# Nanobody designs against ClpS

The target is the ATP-dependent Clp protease adapter protein ClpS from Fastidiosibacteraceae.

Target sequence: MLDLDIELTQHTKTAFQQPMTEQSGALMRNVYVLNDDFTPMEFVLELMQNIFKLHAQKAEKVTMEAHYKGKALCGKYAKDLAETMACKAMEIAQKAGHPLMLITSKA

Starting nanobody, numbered sequentially along the chain: QVQLVESGGGLVQAGGSLRLSCAASRRLSDIEAMAWFRQAPGKEREFVAKILIESGLTTYGDSVKGRFTISRDKGKNTVYLQMDSLKPEDTAVYYCAALVWEDVGGGLRQRSYWGQGTQVTVSS

Here is the predicted structure of the unmutated complex.
Amino acid sequence: MLDLDIELTQHTKTAFQQPMTEQSGALMRNVYVLNDDFTPMEFVLELMQNIFKLHAQKAEKVTMEAHYKGKALCGKYAKDLAETMACKAMEIAQKAGHPLMLITSKA
Amino acid sequence: QVQLVESGGGLVQAGGSLRLSCAASRRLSDIEAMAWFRQAPGKEREFVAKILIESGLTTYGDSVKGRFTISRDKGKNTVYLQMDSLKPEDTAVYYCAALVWEDVGGGLRQRSYWGQGTQVTVSS
């Protein structure tokens, strides 16, 4: 399994001046989870909690919104982190046999 | 825009076997996943089995695990459900479903397509 740490662990020696928890509007990306009829809602709920670190109530709201509205915002992150989290989530889903898709978009 | 045609249903004695087929109108390589669901009268639709087409990875509902096997033949654009050790509670209409990602009017969207169903009846 490709195991990506959700904390950023690499940067250039001249470029990485921002704290990993600080979010810049110019570099921010939304991460959305897309609904599909083949991925169990319970799996999506667990993924929201384990990968996106959403508390149980928020994770449930996101899961239900994706189910009823077709997609839901999982969170906003710096571009590299957003892409890493989306890719990791999809890798976990694929290994579990689910065709779940996540996308990133400009915030 | 995928048409799915199920076949292979019928009447079988408990303990027997059947193989269901689902022919797709598109190449399987263009389909993300295919699945079997079933519905008995008065009951909710139940997930039976699914296969991710690219990887071949399969998952099963708890009630059929160990007895049913889903498989694919990309050359024939067909997915199969081998049903062994059949029980009366397996009696249902079995539906094939396909998940595709389509670009429909400005975005990539998931679409699910369903077959008409095929009846499986298991007598005791």
């Amino acid at each position: 399994m490709l195991d990506l740490d959700i904390e950023l662990t690499q940067h250039t020696k001249t470029a990485f001046q921002q704290p990993m928890t600080e979010q810049s509007g110019a570099l921010m990306r939304n991460v959305y989870v897309l609904n599909d009829d083949f991925t169990p809602m319970e799996f999506v709920l667990e993924l929201m909690q384990n990968i996106f670190k959403l508390h149980a109530q928020k994770a449930e709201k996101v899961t239900m919104e994706a189910h009823y509205k077709g997609k839901a915002l999982c969170g906003k992150y710096a571009k590299d982190l957003a892409e890493t989290m989306a890719c990791k989530a999809m890798e976990i889903a694929q290994k579990a046999g689910h065709p779940l898709m996540l996308i990133t978009s400009k915030a | 825009q995928v048409q799915l045609v199920e076949s292979g249903g019928g009447l079988v004695q408990a303990g027997g076997s059947l193989r269901l087929s689902c022919a797709a109108s598109r190449r399987l390589s263009d389909i993300e996943a295919m699945a079997w669901f079933r519905q008995a009268p008065g009951k909710e639709r139940e997930f039976v089995a699914k296969i991710l087409i690219e990887s071949g990875l399969t998952t099963y509902g708890d009630s059929v695990k160990g007895r049913f096997t889903i498989s694919r033949d990309k050359g024939k654009n067909t997915v199969y459900l081998q049903m062994d050790s059949l029980k009366p509670e397996d009696t249902a209409v079995y539906y094939c479903a396909a998940l595709v990602w389509e670009d429909v009017g400005g975005g990539l969207r998931q679409r699910s397509y369903w077959g008409q169903g095929t009846q499986v009846t298991v007598s005791s």

All structures and binding outcomes here are computed predictions, not measurements.

Design 1. The S112G variant's engagement with the target likely fades sharply relative to the starting nanobody, which serves as the first template. Binder S112, in CDR3, lies against target D37 and hydrogen-bonds to it. Glycine has no hydroxyl to offer the aspartate and makes the backbone more flexible, either of which could explain why the variant has no reliable pose. The template keeps its serine.

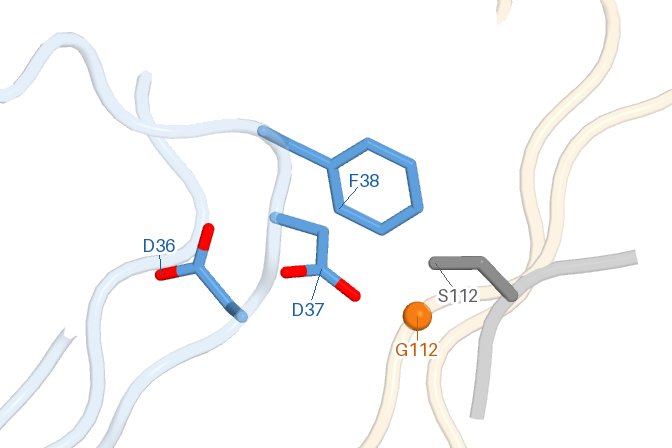
S112G beside target D36, D37 and F38, with the old side chain in gray, the new one in orange and target residues in blue. These views use one predicted model apiece and draw its polar contacts as dashes; only those that persist from model to model count as bonds in the text.

Design 2. Next to the template, the A33N+A97M variant is predicted to bind much worse. Binder A33 (CDR1) and A97 (CDR3) both rest against target F38, and A33 also meets target P99. Larger side chains may crowd the phenylalanine ring, though their separate effects are unknown. No convincing complex emerges, and both alanines stay.

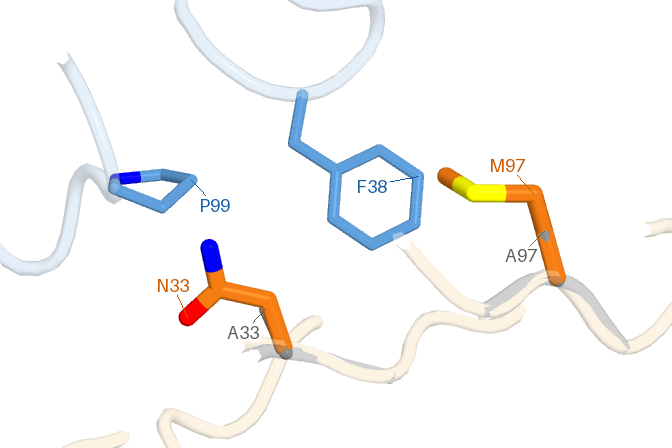
A33N+A97M laid onto the template's pose, with target F38 and P99.

Design 3. Under L52P, the modelled interface becomes far weaker. Binder L52, in CDR2, spans target Q94, G97, H98 and P99, where a helix gives way to a loop. Proline has less reach and constrains the backbone, which plausibly accounts for the lack of a dependable pose. The mutation is dropped.

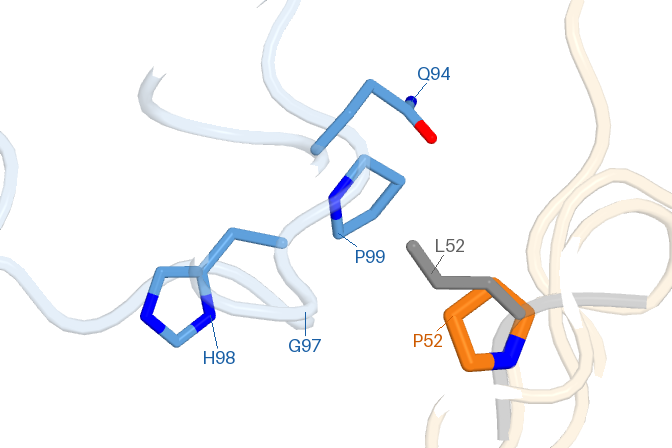
L52P laid onto the template's pose, with target Q94, G97, H98 and P99.

Design 4. A35Y+A98W+W101S is worth a look because it severely impairs predicted binding. Binder A35 (CDR1) sits against target F38, which binder A98 (CDR3) only grazes, while binder W101 (CDR3) covers target L34 and M101. The variant cannot be placed reliably. Added bulk near the phenylalanine and lost hydrophobic cover are both possible causes, and none of the mutations is kept.

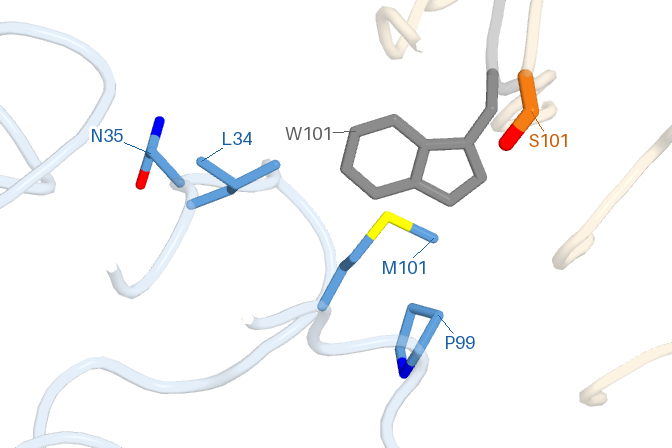
W101S laid onto the template's pose, with target L34, N35, P99 and M101.

Design 5. As a result of A97L+A98T, much of the predicted affinity is lost. Both CDR3 alanines border target F38, with binder A97 making the firmer contact. Their branched replacements leave the pose uncertain. As in design 2, there may be little spare room around the ring, although position 97 is never mutated alone. The template is unchanged.

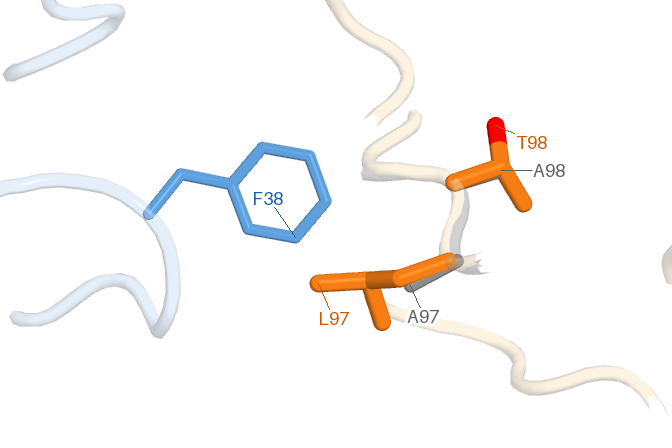
A97L+A98T laid onto the template's pose, with target F38.

Design 6. The E32V variant's engagement with the target likely intensifies. Binder E32, in CDR1, leans on target P99, whereas valine only brushes it. Elsewhere, binder T59 gains contact with target G97, and binder Q110 loses contact with target N35. A compact, uncharged residue may suit the proline's surroundings better, but the contacts give no clear explanation. This design becomes the template.

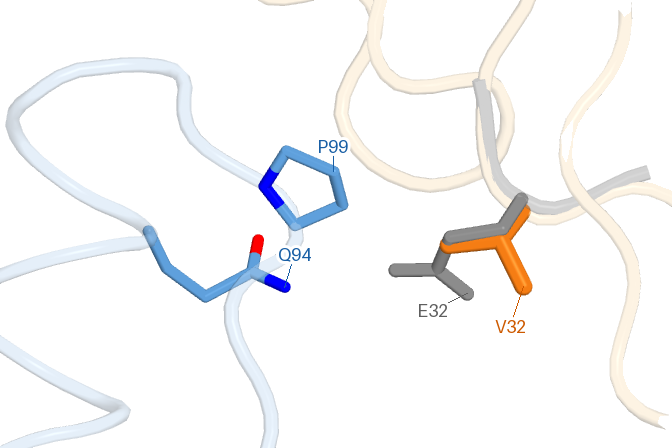
E32V with target Q94 and P99.

Design 7. Compared with the new template, L57Y+T59N+L108I is expected to bind far better. In CDR2, binder L57 only skims target Q94, K95 and G97, while tyrosine settles against Q94 and K95. Binder N59 keeps the threonine's contact with target G97 and adds a hydrogen bond to the backbone of target A96. In CDR3, binder L108 has no consistent partner in this template, but isoleucine meets target L34 and M101. Binder S55 also gains a hydrogen bond to target Q94.

A broad ring suits the long glutamine and lysine side chains, and an amide suits exposed backbone at a helix end. The gain cannot be assigned to any one mutation, and all three enter the template.

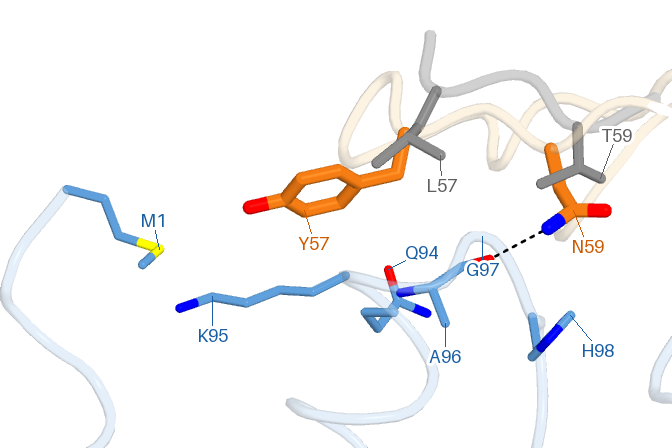
L57Y+T59N with target M1, Q94, K95, A96, G97 and H98.

Design 8. With V32T+G107V, the computed interface becomes stronger. Binder T32 brushes target P99 just as valine does, and binder position 107, in CDR3, has no lasting target contact before or after. The contacts therefore do not explain the gain. Threonine adds polarity at about the same size, and valine may stiffen CDR3, but neither effect is isolated. Both mutations are carried forward.

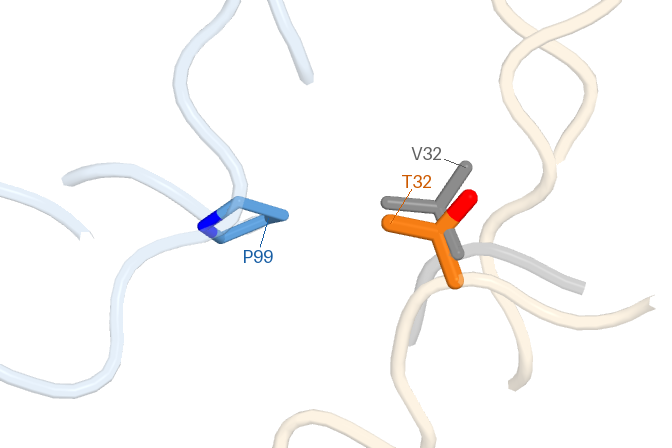
V32T with target P99.

Design 9. Y57R is of interest because it leaves predicted binding about where it was. Binder Y57 lies against target Q94 and K95, and arginine retains only the K95 contact. Its long side chain may substitute for the ring, suggesting that the Q94 contact is dispensable here. The template keeps tyrosine.

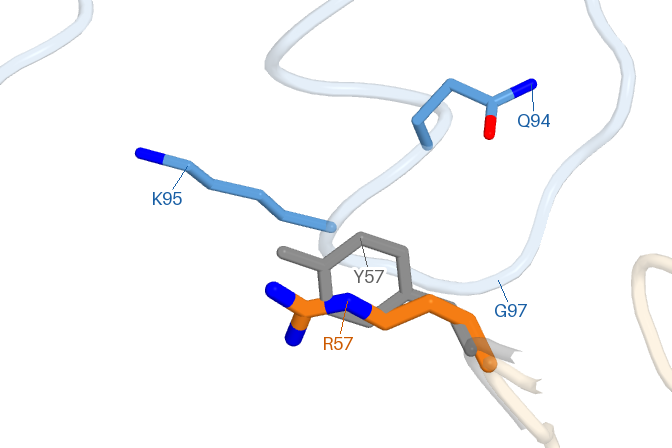
Y57R with target Q94, K95 and G97.

Design 10. A33N+N59L brings a large loss of predicted affinity. Binder A33 normally fits against target F38 and P99, while binder N59 touches target G97 and hydrogen-bonds to the backbone of target A96. Leucine's side chain cannot make that bond, and asparagine may be too large or polar at position 33. Either could explain the absence of a trustworthy pose, and neither mutation is kept.

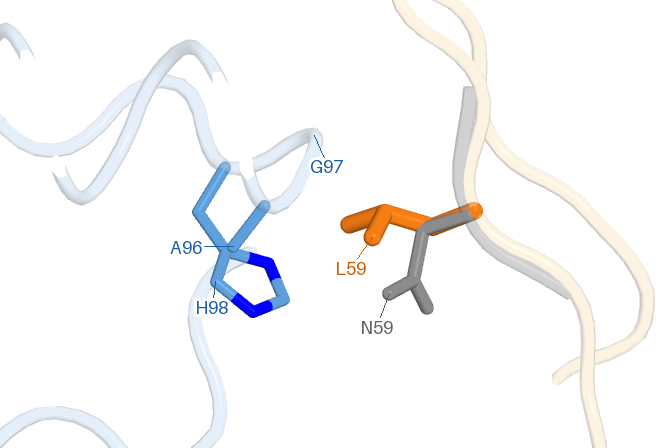
N59L laid onto the template's pose, with target A96, G97 and H98.

Design 11. The T32L variant's hold on the target likely weakens greatly. Binder T32 lightly touches target P99, but leucine finds no stable contact. The effects reach CDR3: binder W101 loses its contact with target D36 and its hydrogen bond to the backbone of target P99, and binder Q110 loses its bond to the backbone of target D37. Since valine and threonine are accommodated, leucine's extra length may disturb how the loops sit. Threonine stays.

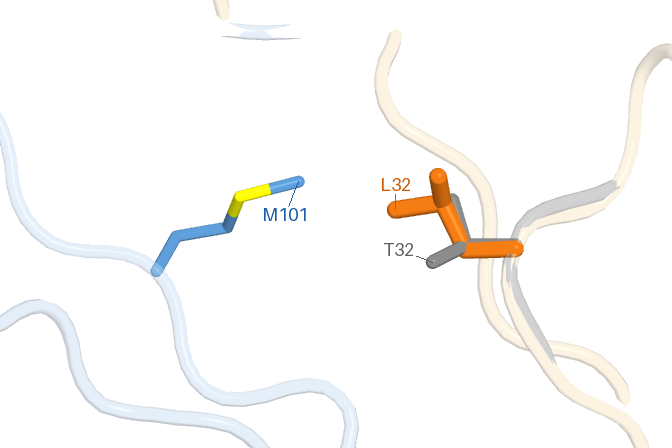
T32L, with the old binder laid onto the new pose and target M101 shown.

Design 12. Against the template, Y57W+I108L is predicted to bind much worse. Binder W57 meets target Q94 and K95, as tyrosine does. Binder I108 contacts target L34 in this template, and leucine reaches both L34 and target M101. The contacts do not account for the decline, so touching more residues need not mean a better fit. Both mutations are discarded.

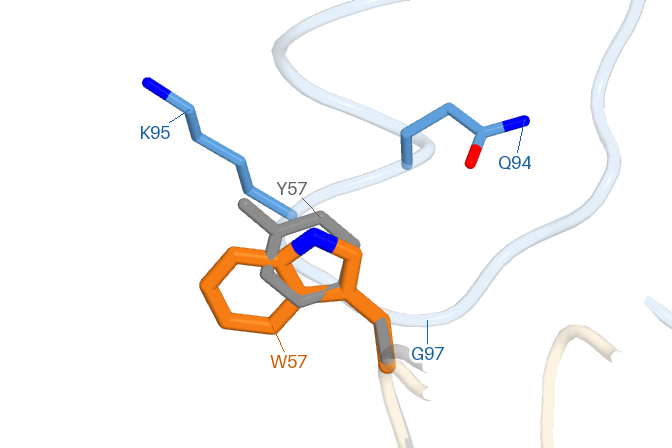
Y57W with target Q94, K95 and G97.

Design 13. Under K50T+I108Y, the predicted interface weakens sharply. Binder K50, in CDR2, lies along target H98 and hydrogen-bonds to both that histidine and the backbone of target F38. Threonine is probably too short to bridge them, while tyrosine may be too bulky where binder I108 meets target L34. The variant has no well-defined pose, the causes cannot be separated, and the template stands.

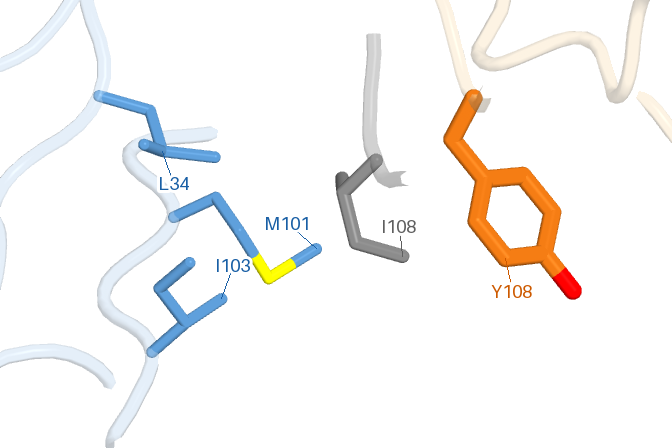
I108Y laid onto the template's pose, with target L34, M101 and I103.

Design 14. A33N+S55N is notable for greatly impairing modelled binding. Binder A33 contacts target F38 and P99, and binder S55 (CDR2) hydrogen-bonds to target Q94. Asparagine could still form a hydrogen bond at position 55, but with different geometry. Again no reliable complex appears. Designs 2 and 10 share both A33N and this result, which casts suspicion on that mutation without isolating it. The template is retained.

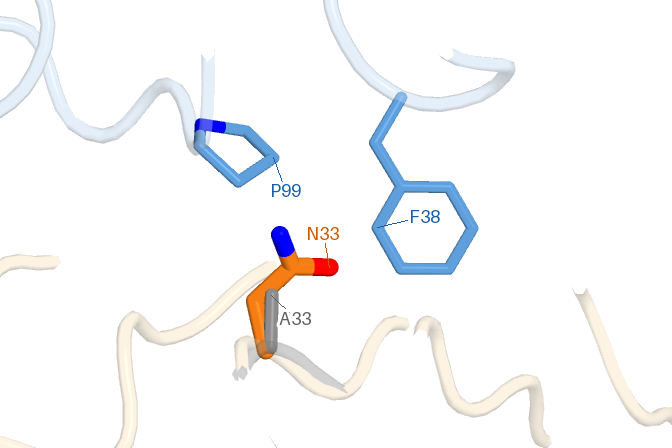
A33N laid onto the template's pose, with target F38 and P99.

Design 15. As a result of T32I+K50S+Q110N, computed affinity falls steeply. Binder I32 still only grazes target P99. Binder S50 gives up the lysine's bonds to target F38 and H98 and merely skims target G97. Binder N110 keeps the glutamine's contact with target D36, but its backbone partner moves from target D37 to N35.

The pose shifts, binder N59 loses its bond to target A96, and binder W101 loses its contact with target D36 and its bond to target P99. Shortening two hydrogen-bonding side chains is a plausible cause, though isoleucine may also contribute. None of the mutations is kept.

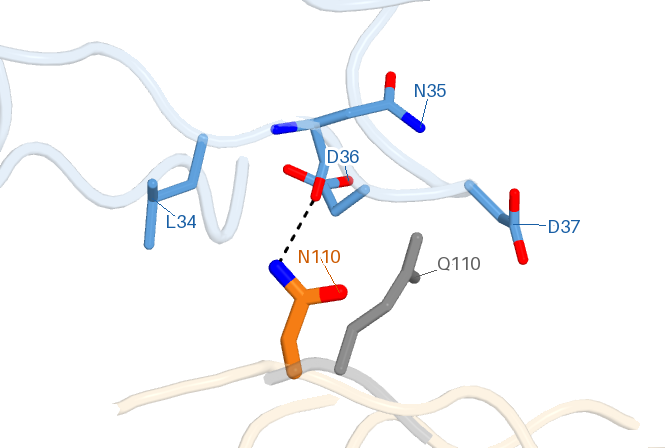
Q110N with target L34, N35, D36 and D37.

Design 16. The S112T variant's engagement with the target likely remains steady. Binder T112 hydrogen-bonds to target D37 just as serine does. Together with design 1, this suggests that the hydroxyl matters and an extra methyl group is tolerated. The template keeps serine.

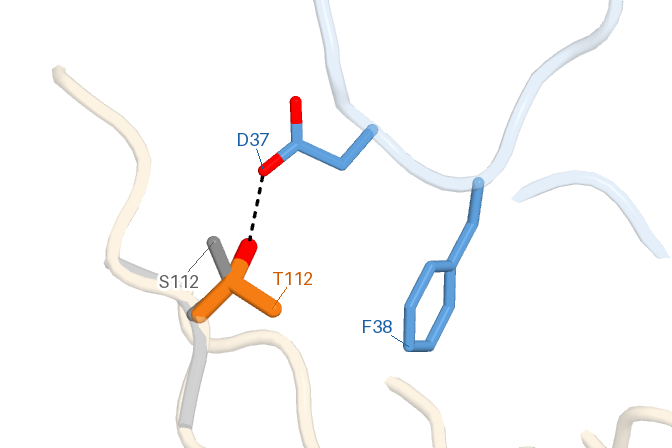
S112T with target D37 and F38.

The best design overall is design 8, which differs from the start by E32T+L57Y+T59N+G107V+L108I. It has a confidently modelled interface and is predicted to bind far better than the starting nanobody.

Final sequence: QVQLVESGGGLVQAGGSLRLSCAASRRLSDITAMAWFRQAPGKEREFVAKILIESGYTNYGDSVKGRFTISRDKGKNTVYLQMDSLKPEDTAVYYCAALVWEDVGGVIRQRSYWGQGTQVTVSS

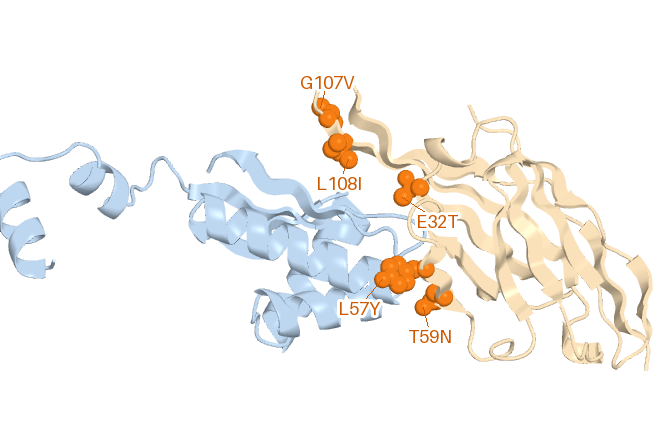
The whole final complex, with the target in pale blue, the binder in pale orange and side chains that differ from the start as orange spheres.

The predictions favor a binder that surrounds target F38 with small, nonpolar residues at binder A33, A35 and A97, alongside binder L99 and framework F37. They also favor hydrophobic cover: binder L52 over target G97 to P99, binder W101 on target L34 and M101, and binder I108 on target L34. Binder position 57 accepts tyrosine or arginine against target K95, and position 32 does best with compact valine or threonine near target P99.

The favored polar contacts appear to depend on reach. Binder K50 links the backbone of target F38 to target H98, and binder S55 bonds to target Q94. Binder N59, W101 and Q110 bond to the backbone of target A96, P99 and D37, respectively, while serine or threonine at binder position 112 offers a hydroxyl to target D37.

Single mutations argue against proline at binder position 52, leucine at 32 and glycine at 112. Combined mutations argue, less certainly, against adding bulk around target F38, shortening binder K50 or pairing tryptophan at binder position 57 with leucine at 108.